Mutating a minibinder against FlgN

The target is the FlgN protein from Lachnospiraceae, possibly a single domain of it.

Target sequence: MKTYTYDEVNVFIKELETGRDEIQNKISGLREKQKSLKLLDFKGKQEIDKEIEDLTFNSTCHNYSILMLQLYEDSIKPNRGSMEDKKLIQCEKEAEAGNGISKLIIFCHKCFVEHTIVDHDLKRLEMEAGDGSYSSAYILFGYNMFFAD

Starting binder sequence: MRFRRDDDGDDDGEFDFEFAFEFLQLLMKLLRDVDNGDDSEDALEKLLRLIARASPENRTKVKDALENLRDTGVFNNPLQQEYFEELIEALDE

Modelled complex:
Amino acid sequence: MKTYTYDEVNVFIKELETGRDEIQNKISGLREKQKSLKLLDFKGKQEIDKEIEDLTFNSTCHNYSILMLQLYEDSIKPNRGSMEDKKLIQCEKEAEAGNGISKLIIFCHKCFVEHTIVDHDLKRLEMEAGDGSYSSAYILFGYNMFFAD
Amino acid sequence: MRFRRDDDGDDDGEFDFEFAFEFLQLLMKLLRDVDNGDDSEDALEKLLRLIARASPENRTKVKDALENLRDTGVFNNPLQQEYFEELIEALDE
């Protein structure tokens, strides 16, 4: 697995947070613009809805990468915290129910903290991604792009 | 403007992350555009441009990542599979 320094990861997180915040500001402006359209301007409203949808997807990609890097950053601190068992159990239940953020948290905990990820969890994410899960696909691609040898 | 990182020593590791994130974000958008029946050519064009300006090291890493994921079925729509082949071919150039 590739390793990064705390400073390298923190720079990446800050860059991603800046990009995400810019996207959120653009979305807010578009929502205000949409409210100022004539009530019957359905075409204008639909075009803004589509633009917001694309920006929201990009913002979600930022959030997944930010969280993945934050979990890695926490794992390399000298006084790394361990997730409380109660929170871990709850997170596992949410991940099993399909929550993408909870899937990411569980994957990163096993990968960066327990070092127990390997075959079982990867195969599950592969199956879910193949069935159309964008969250599972993002976790797999993010792991492969940022951390895999 | 592009890669306007200074020649100040070790900034190269950070541009690798920026390349990887840009590729990942566009790849995920490509998948979604196809599944939604939206115009997917914009994301594909941006991916091909990114590949064209990528270093040999970045191309190899991304190709290895895509090949590792090839058998997972992430590209299960016929159009997604066609794009997958086009991206790998471009990475070989």

All structures and binding effects described here are predictions, and none has been measured.

The first candidate changes E to T at position 14, in the binder's first helix, where the glutamate makes no steady contact with the target. It ranks worse and is dropped. The threonine makes no lasting contact either, so the interface does not explain the result.

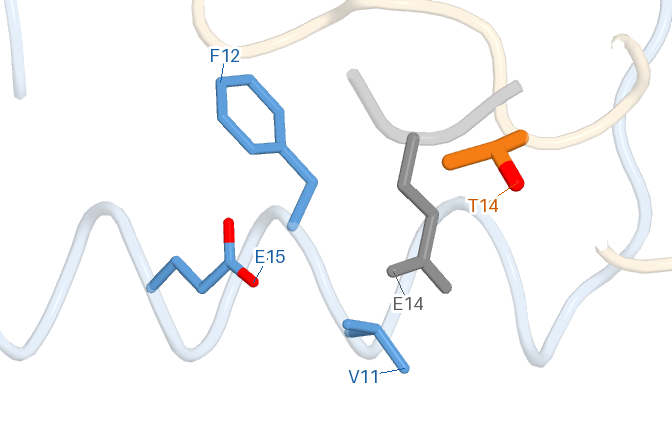
E to T at binder position 14 near target V11, F12 and E15, with the old side chain gray, the new one orange and target residues blue. Throughout, dashed lines are the polar contacts of just the one model drawn; the discussion ignores those that don't recur across predictions.

The next candidate pairs L to I at position 31 with K to R at position 61, in the third helix. L31 only grazes target Y134 and F141, and K61 lies against the like-charged target K2. Together the mutations are expected to enhance affinity, and both are kept. I31 settles against target F141, while R61 stays by K2 and adds a hydrogen bond to target Y4. Either could account for the gain.

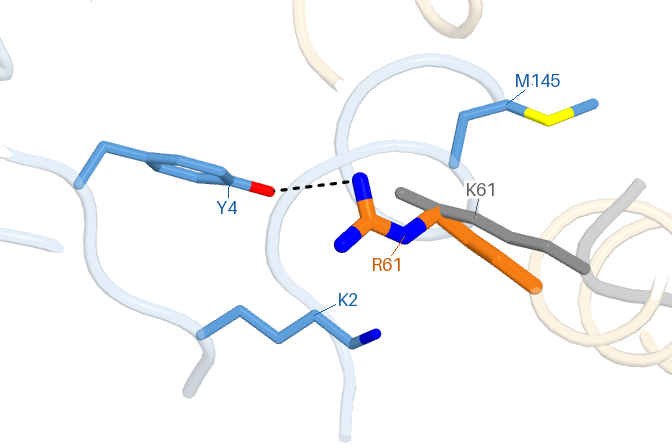
K to R at binder position 61, with target K2, Y4 and M145.

F to L at position 21 comes with T to V at position 72. F21 touches target F12 and S65, and T72 meets target E126. This candidate is predicted to bind worse than the best design so far and is set aside. The binder shifts: L21 trades target F12 for L69, V72 adds target L140, and binder M28 loses target Y134 and F141. That lost packing may be the cost, but neither mutation can be singled out.

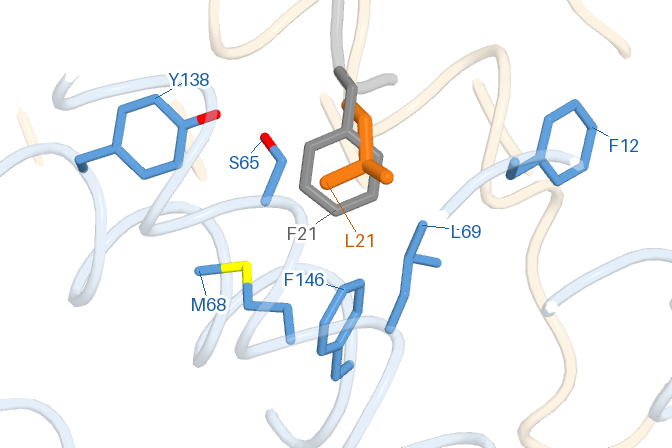
F to L at binder position 21, with target F12, S65, L69 and nearby residues.

Another candidate combines F to V at position 21 with M to F at position 28. F21 rests on target F12 and S65, while M28 sits among target F57, Y134, A137, Y138 and F141. The pair ranks far worse and is discarded. The complex cannot be modelled reliably, leaving no new contacts to interpret.

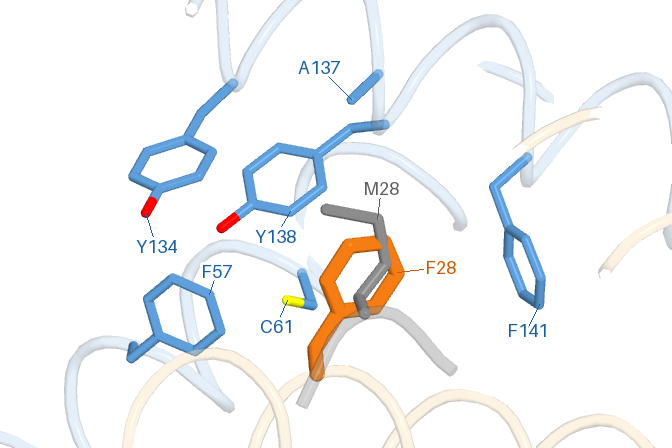
M to F at binder position 28, with target F57, Y134, A137, Y138 and F141.

L to M at position 24 replaces a side chain lying against target Y138 and F141. The mutation is expected to reduce affinity, so leucine stays. Methionine reaches further, adding target G142 and M145, but binder M28 loses target Y134 and F141. The longer chain may disturb the fit one helical turn away.

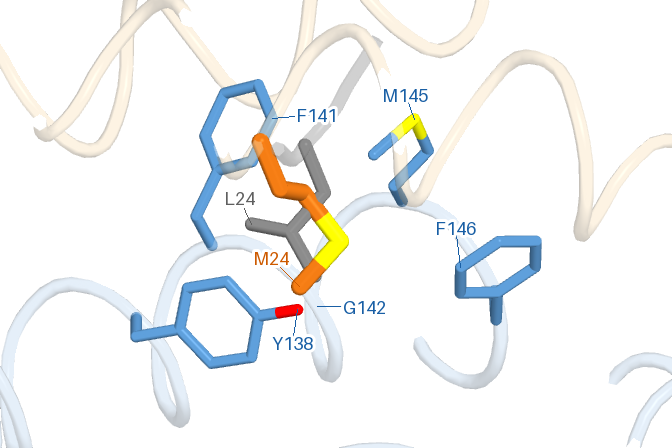
L to M at binder position 24, with target Y138, F141, G142, M145 and F146.

M to F at position 28 is now tried alone, in the largely aromatic pocket around target Y138. It is predicted to bind far worse and is rejected. F28 retains only target F57 and A137, the binder moves, and its L27 and I31 both leave target F141. A rigid ring probably cannot fit where flexible methionine does, which could also explain the earlier pair containing this mutation.

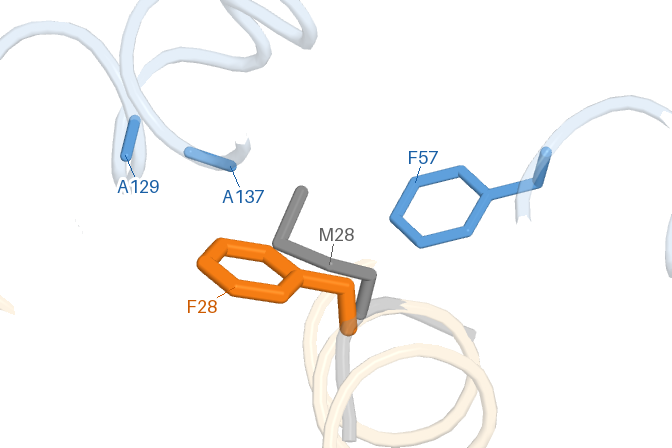
M to F at binder position 28, with the old binder laid onto the new pose and target F57, A129 and A137 drawn.

R to H at position 61 swaps out the arginine that touches target K2 and hydrogen bonds to target Y4. The ranking is about the same, and arginine remains. Histidine forms hydrogen bonds to target K2 and the backbone of target M145, so one set of polar contacts seems to substitute for another.

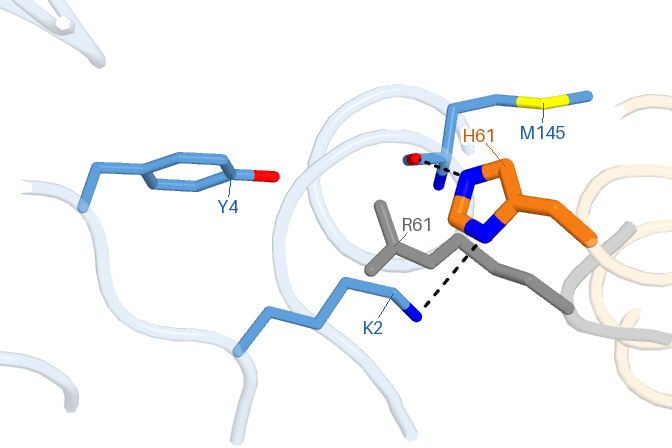
R to H at binder position 61, with target K2, Y4 and M145.

Next comes R to F at position 32, where the arginine lies along target F57 and Y134. This candidate ranks better and becomes the best design so far. Phenylalanine touches the same two rings, and binder K29 gains contacts with target D54 and F57. A nonpolar side chain likely suits this aromatic surface better than a charged one.

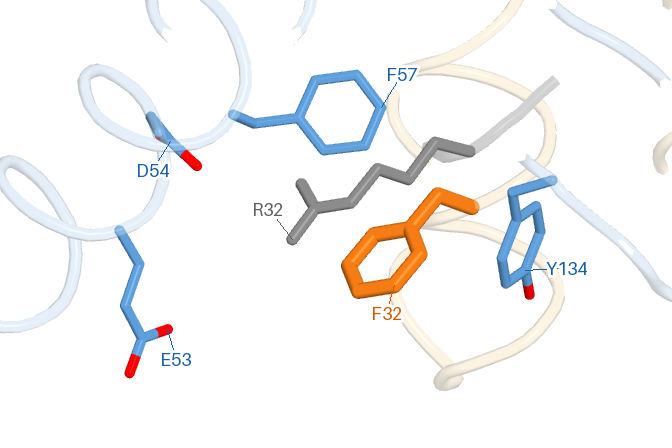
R to F at binder position 32, with target E53, D54, F57 and Y134.

K to D at position 29 reverses a charge. The lysine touches target F57 and forms a salt bridge with target D54, but also sits near target K50. Predicted affinity is essentially unchanged, and lysine is retained. D29 hydrogen bonds to target N58, and the binder shifts, gaining backbone hydrogen bonds with target K2 and Y4 while its F21 loses target L16, C61 and H62. These changes may cancel.

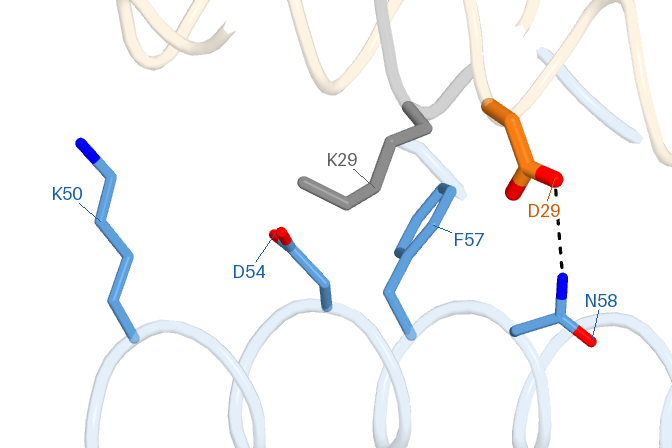
K to D at binder position 29, with target K50, D54, F57 and N58.

F to K at position 17 is paired with K to V at position 29. F17 nestles against target Y4, F12 and F146, and K29 holds the salt bridge to target D54. The candidate is expected to reduce affinity sharply and is dropped. No dependable binding arrangement emerges. Since position 29 tolerates aspartate, placing a charge in the aromatic patch at 17 is the likelier cause, though this is not tested alone.

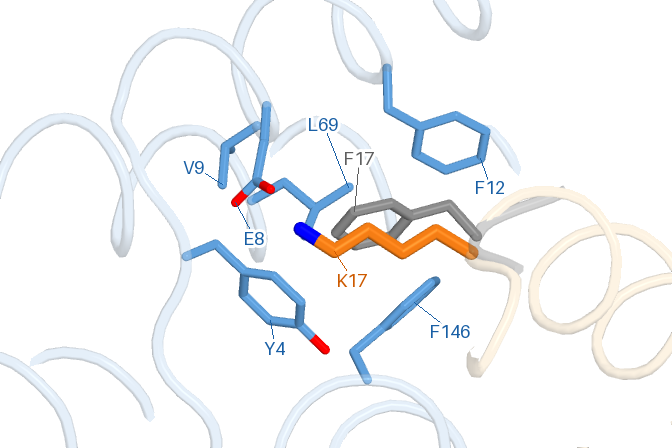
F to K at binder position 17, with the variant laid onto the earlier design's pose and target Y4, F12 and F146 among the residues drawn.

The following candidate carries F to Q at position 21 and L to F at position 66. In the best design so far, F21 contacts target F12, L16, C61, H62, S65 and F146, while L66 just brushes target F141. It ranks about level, and neither mutation is adopted. Q21 keeps target L16 and hydrogen bonds to target S65, and F66 finds no steady partner. The hydrogen bond may offset the lost packing.

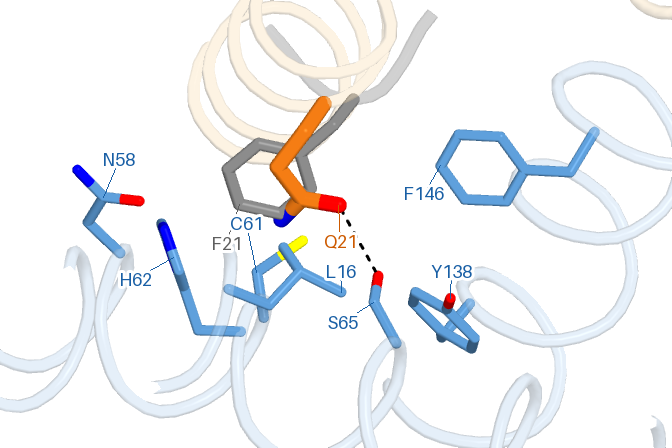
F to Q at binder position 21, with target L16, C61, H62, S65 and nearby residues.

L to T at position 24 shrinks a residue now touching target Y138, F141, G142 and F146. The result is predicted to bind better, and threonine is carried forward. T24 contacts only target Y138 and F141, so the gain does not come from extra contacts. Taken with the methionine result, it suggests that a small side chain lets the helix seat more comfortably here.

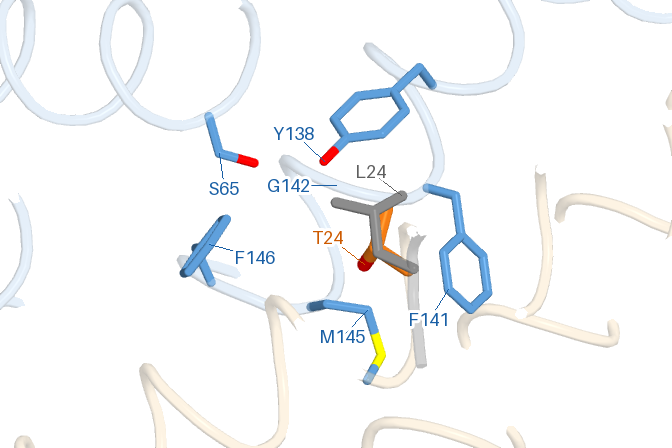
L to T at binder position 24, with target Y138, F141, G142, F146 and nearby residues.

Q to L at position 25 accompanies E to I at position 57. Q25 touches target C61, and E57, in the third helix, forms a salt bridge with target K2. This pair ranks worse and is not kept. L25 adds target F57 and N58, but I57 has no stable contact, and binder D16 also loses its salt bridge to K2. The two lost charge pairs may outweigh the new packing, although the mutations are not tested separately.

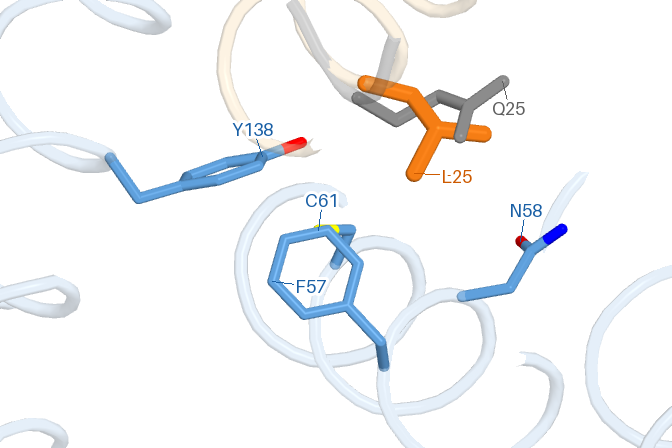
Q to L at binder position 25, with target F57, N58, C61 and Y138.

F to I at position 32 removes the ring resting on target F57 and Y134. Little change in affinity is expected, and phenylalanine stays. Isoleucine reaches both residues too, suggesting that nonpolar bulk matters more here than aromaticity.

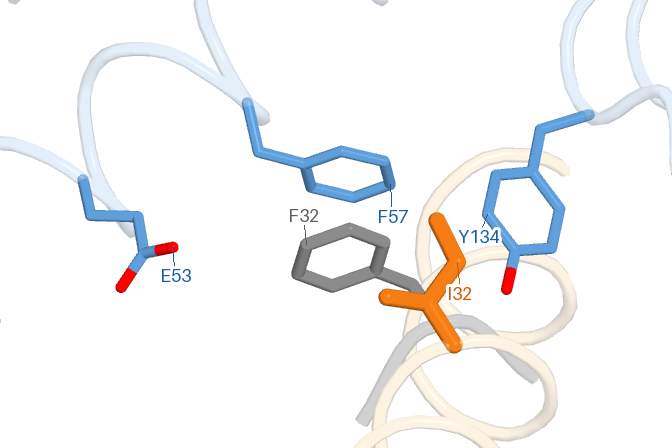
F to I at binder position 32, with target E53, F57 and Y134.

D to E at position 16 is combined with F to Y at position 17. D16 forms a salt bridge with target K2, and F17 contacts target Y4, E8, V9, F12 and F146. Although both mutations are conservative, the candidate is predicted to bind far worse and is dropped. E16 loses the bridge, Y17 exchanges target Y4, E8 and V9 for L16 and L69, and binder F19 and A20 leave target M145. Either the longer acid or the added hydroxyl could be responsible.

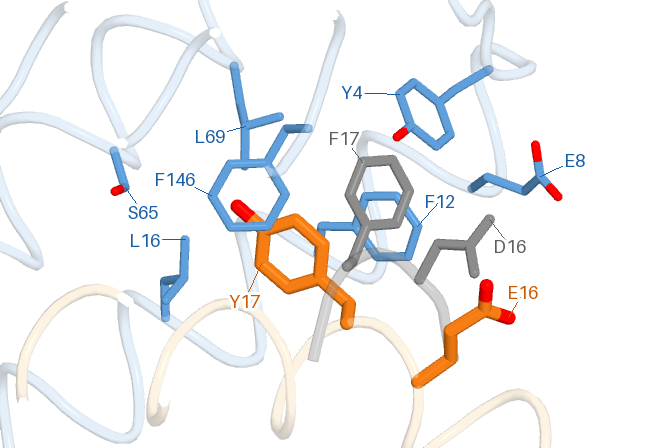
D to E at binder position 16 and F to Y at 17, with target Y4, F12, L16, L69, F146 and nearby residues.

The best design overall carries L to T at position 24, L to I at 31, R to F at 32 and K to R at 61. It ranks far better than the start, and its interface is predicted with confidence.

Final binder sequence: MRFRRDDDGDDDGEFDFEFAFEFTQLLMKLIFDVDNGDDSEDALEKLLRLIARASPENRTRVKDALENLRDTGVFNNPLQQEYFEELIEALDE

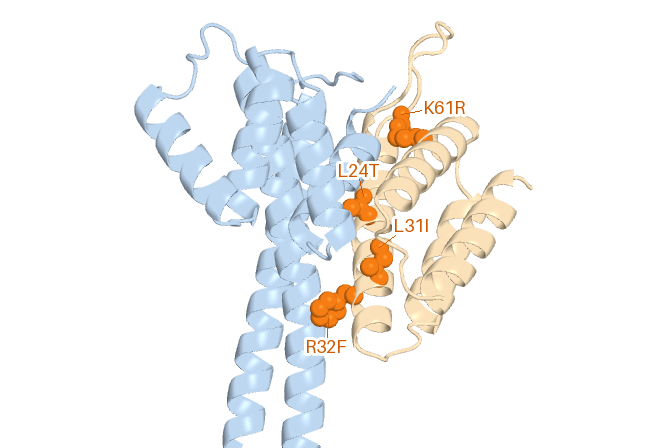
The final complex, with the target pale blue, the binder pale orange and the side chains that differ from the start as orange spheres.

The predictions favor a binder whose first helix covers the target's aromatic surface with side chains of carefully matched size. That means flexible methionine at binder position 28 among target F57, A137, Y138 and F141, small threonine at 24 against target Y138 and F141, and phenylalanine or isoleucine at 32 on target F57 and Y134. Binder F23, L27, A65 and L69 complete the nonpolar cover of target F141 and M145.

On evidence from paired mutations only, the predictions also favor keeping binder F17 against target F12 and F146, the acidic binder residues D16 and E57 beside target K2, and the added I31. Binder position 21 appears to accept phenylalanine or glutamine, 29 lysine or aspartate, and 61 arginine or histidine. They disfavor phenylalanine at 28 most clearly, along with methionine at 24 and threonine at 14, and probably a charge at 17.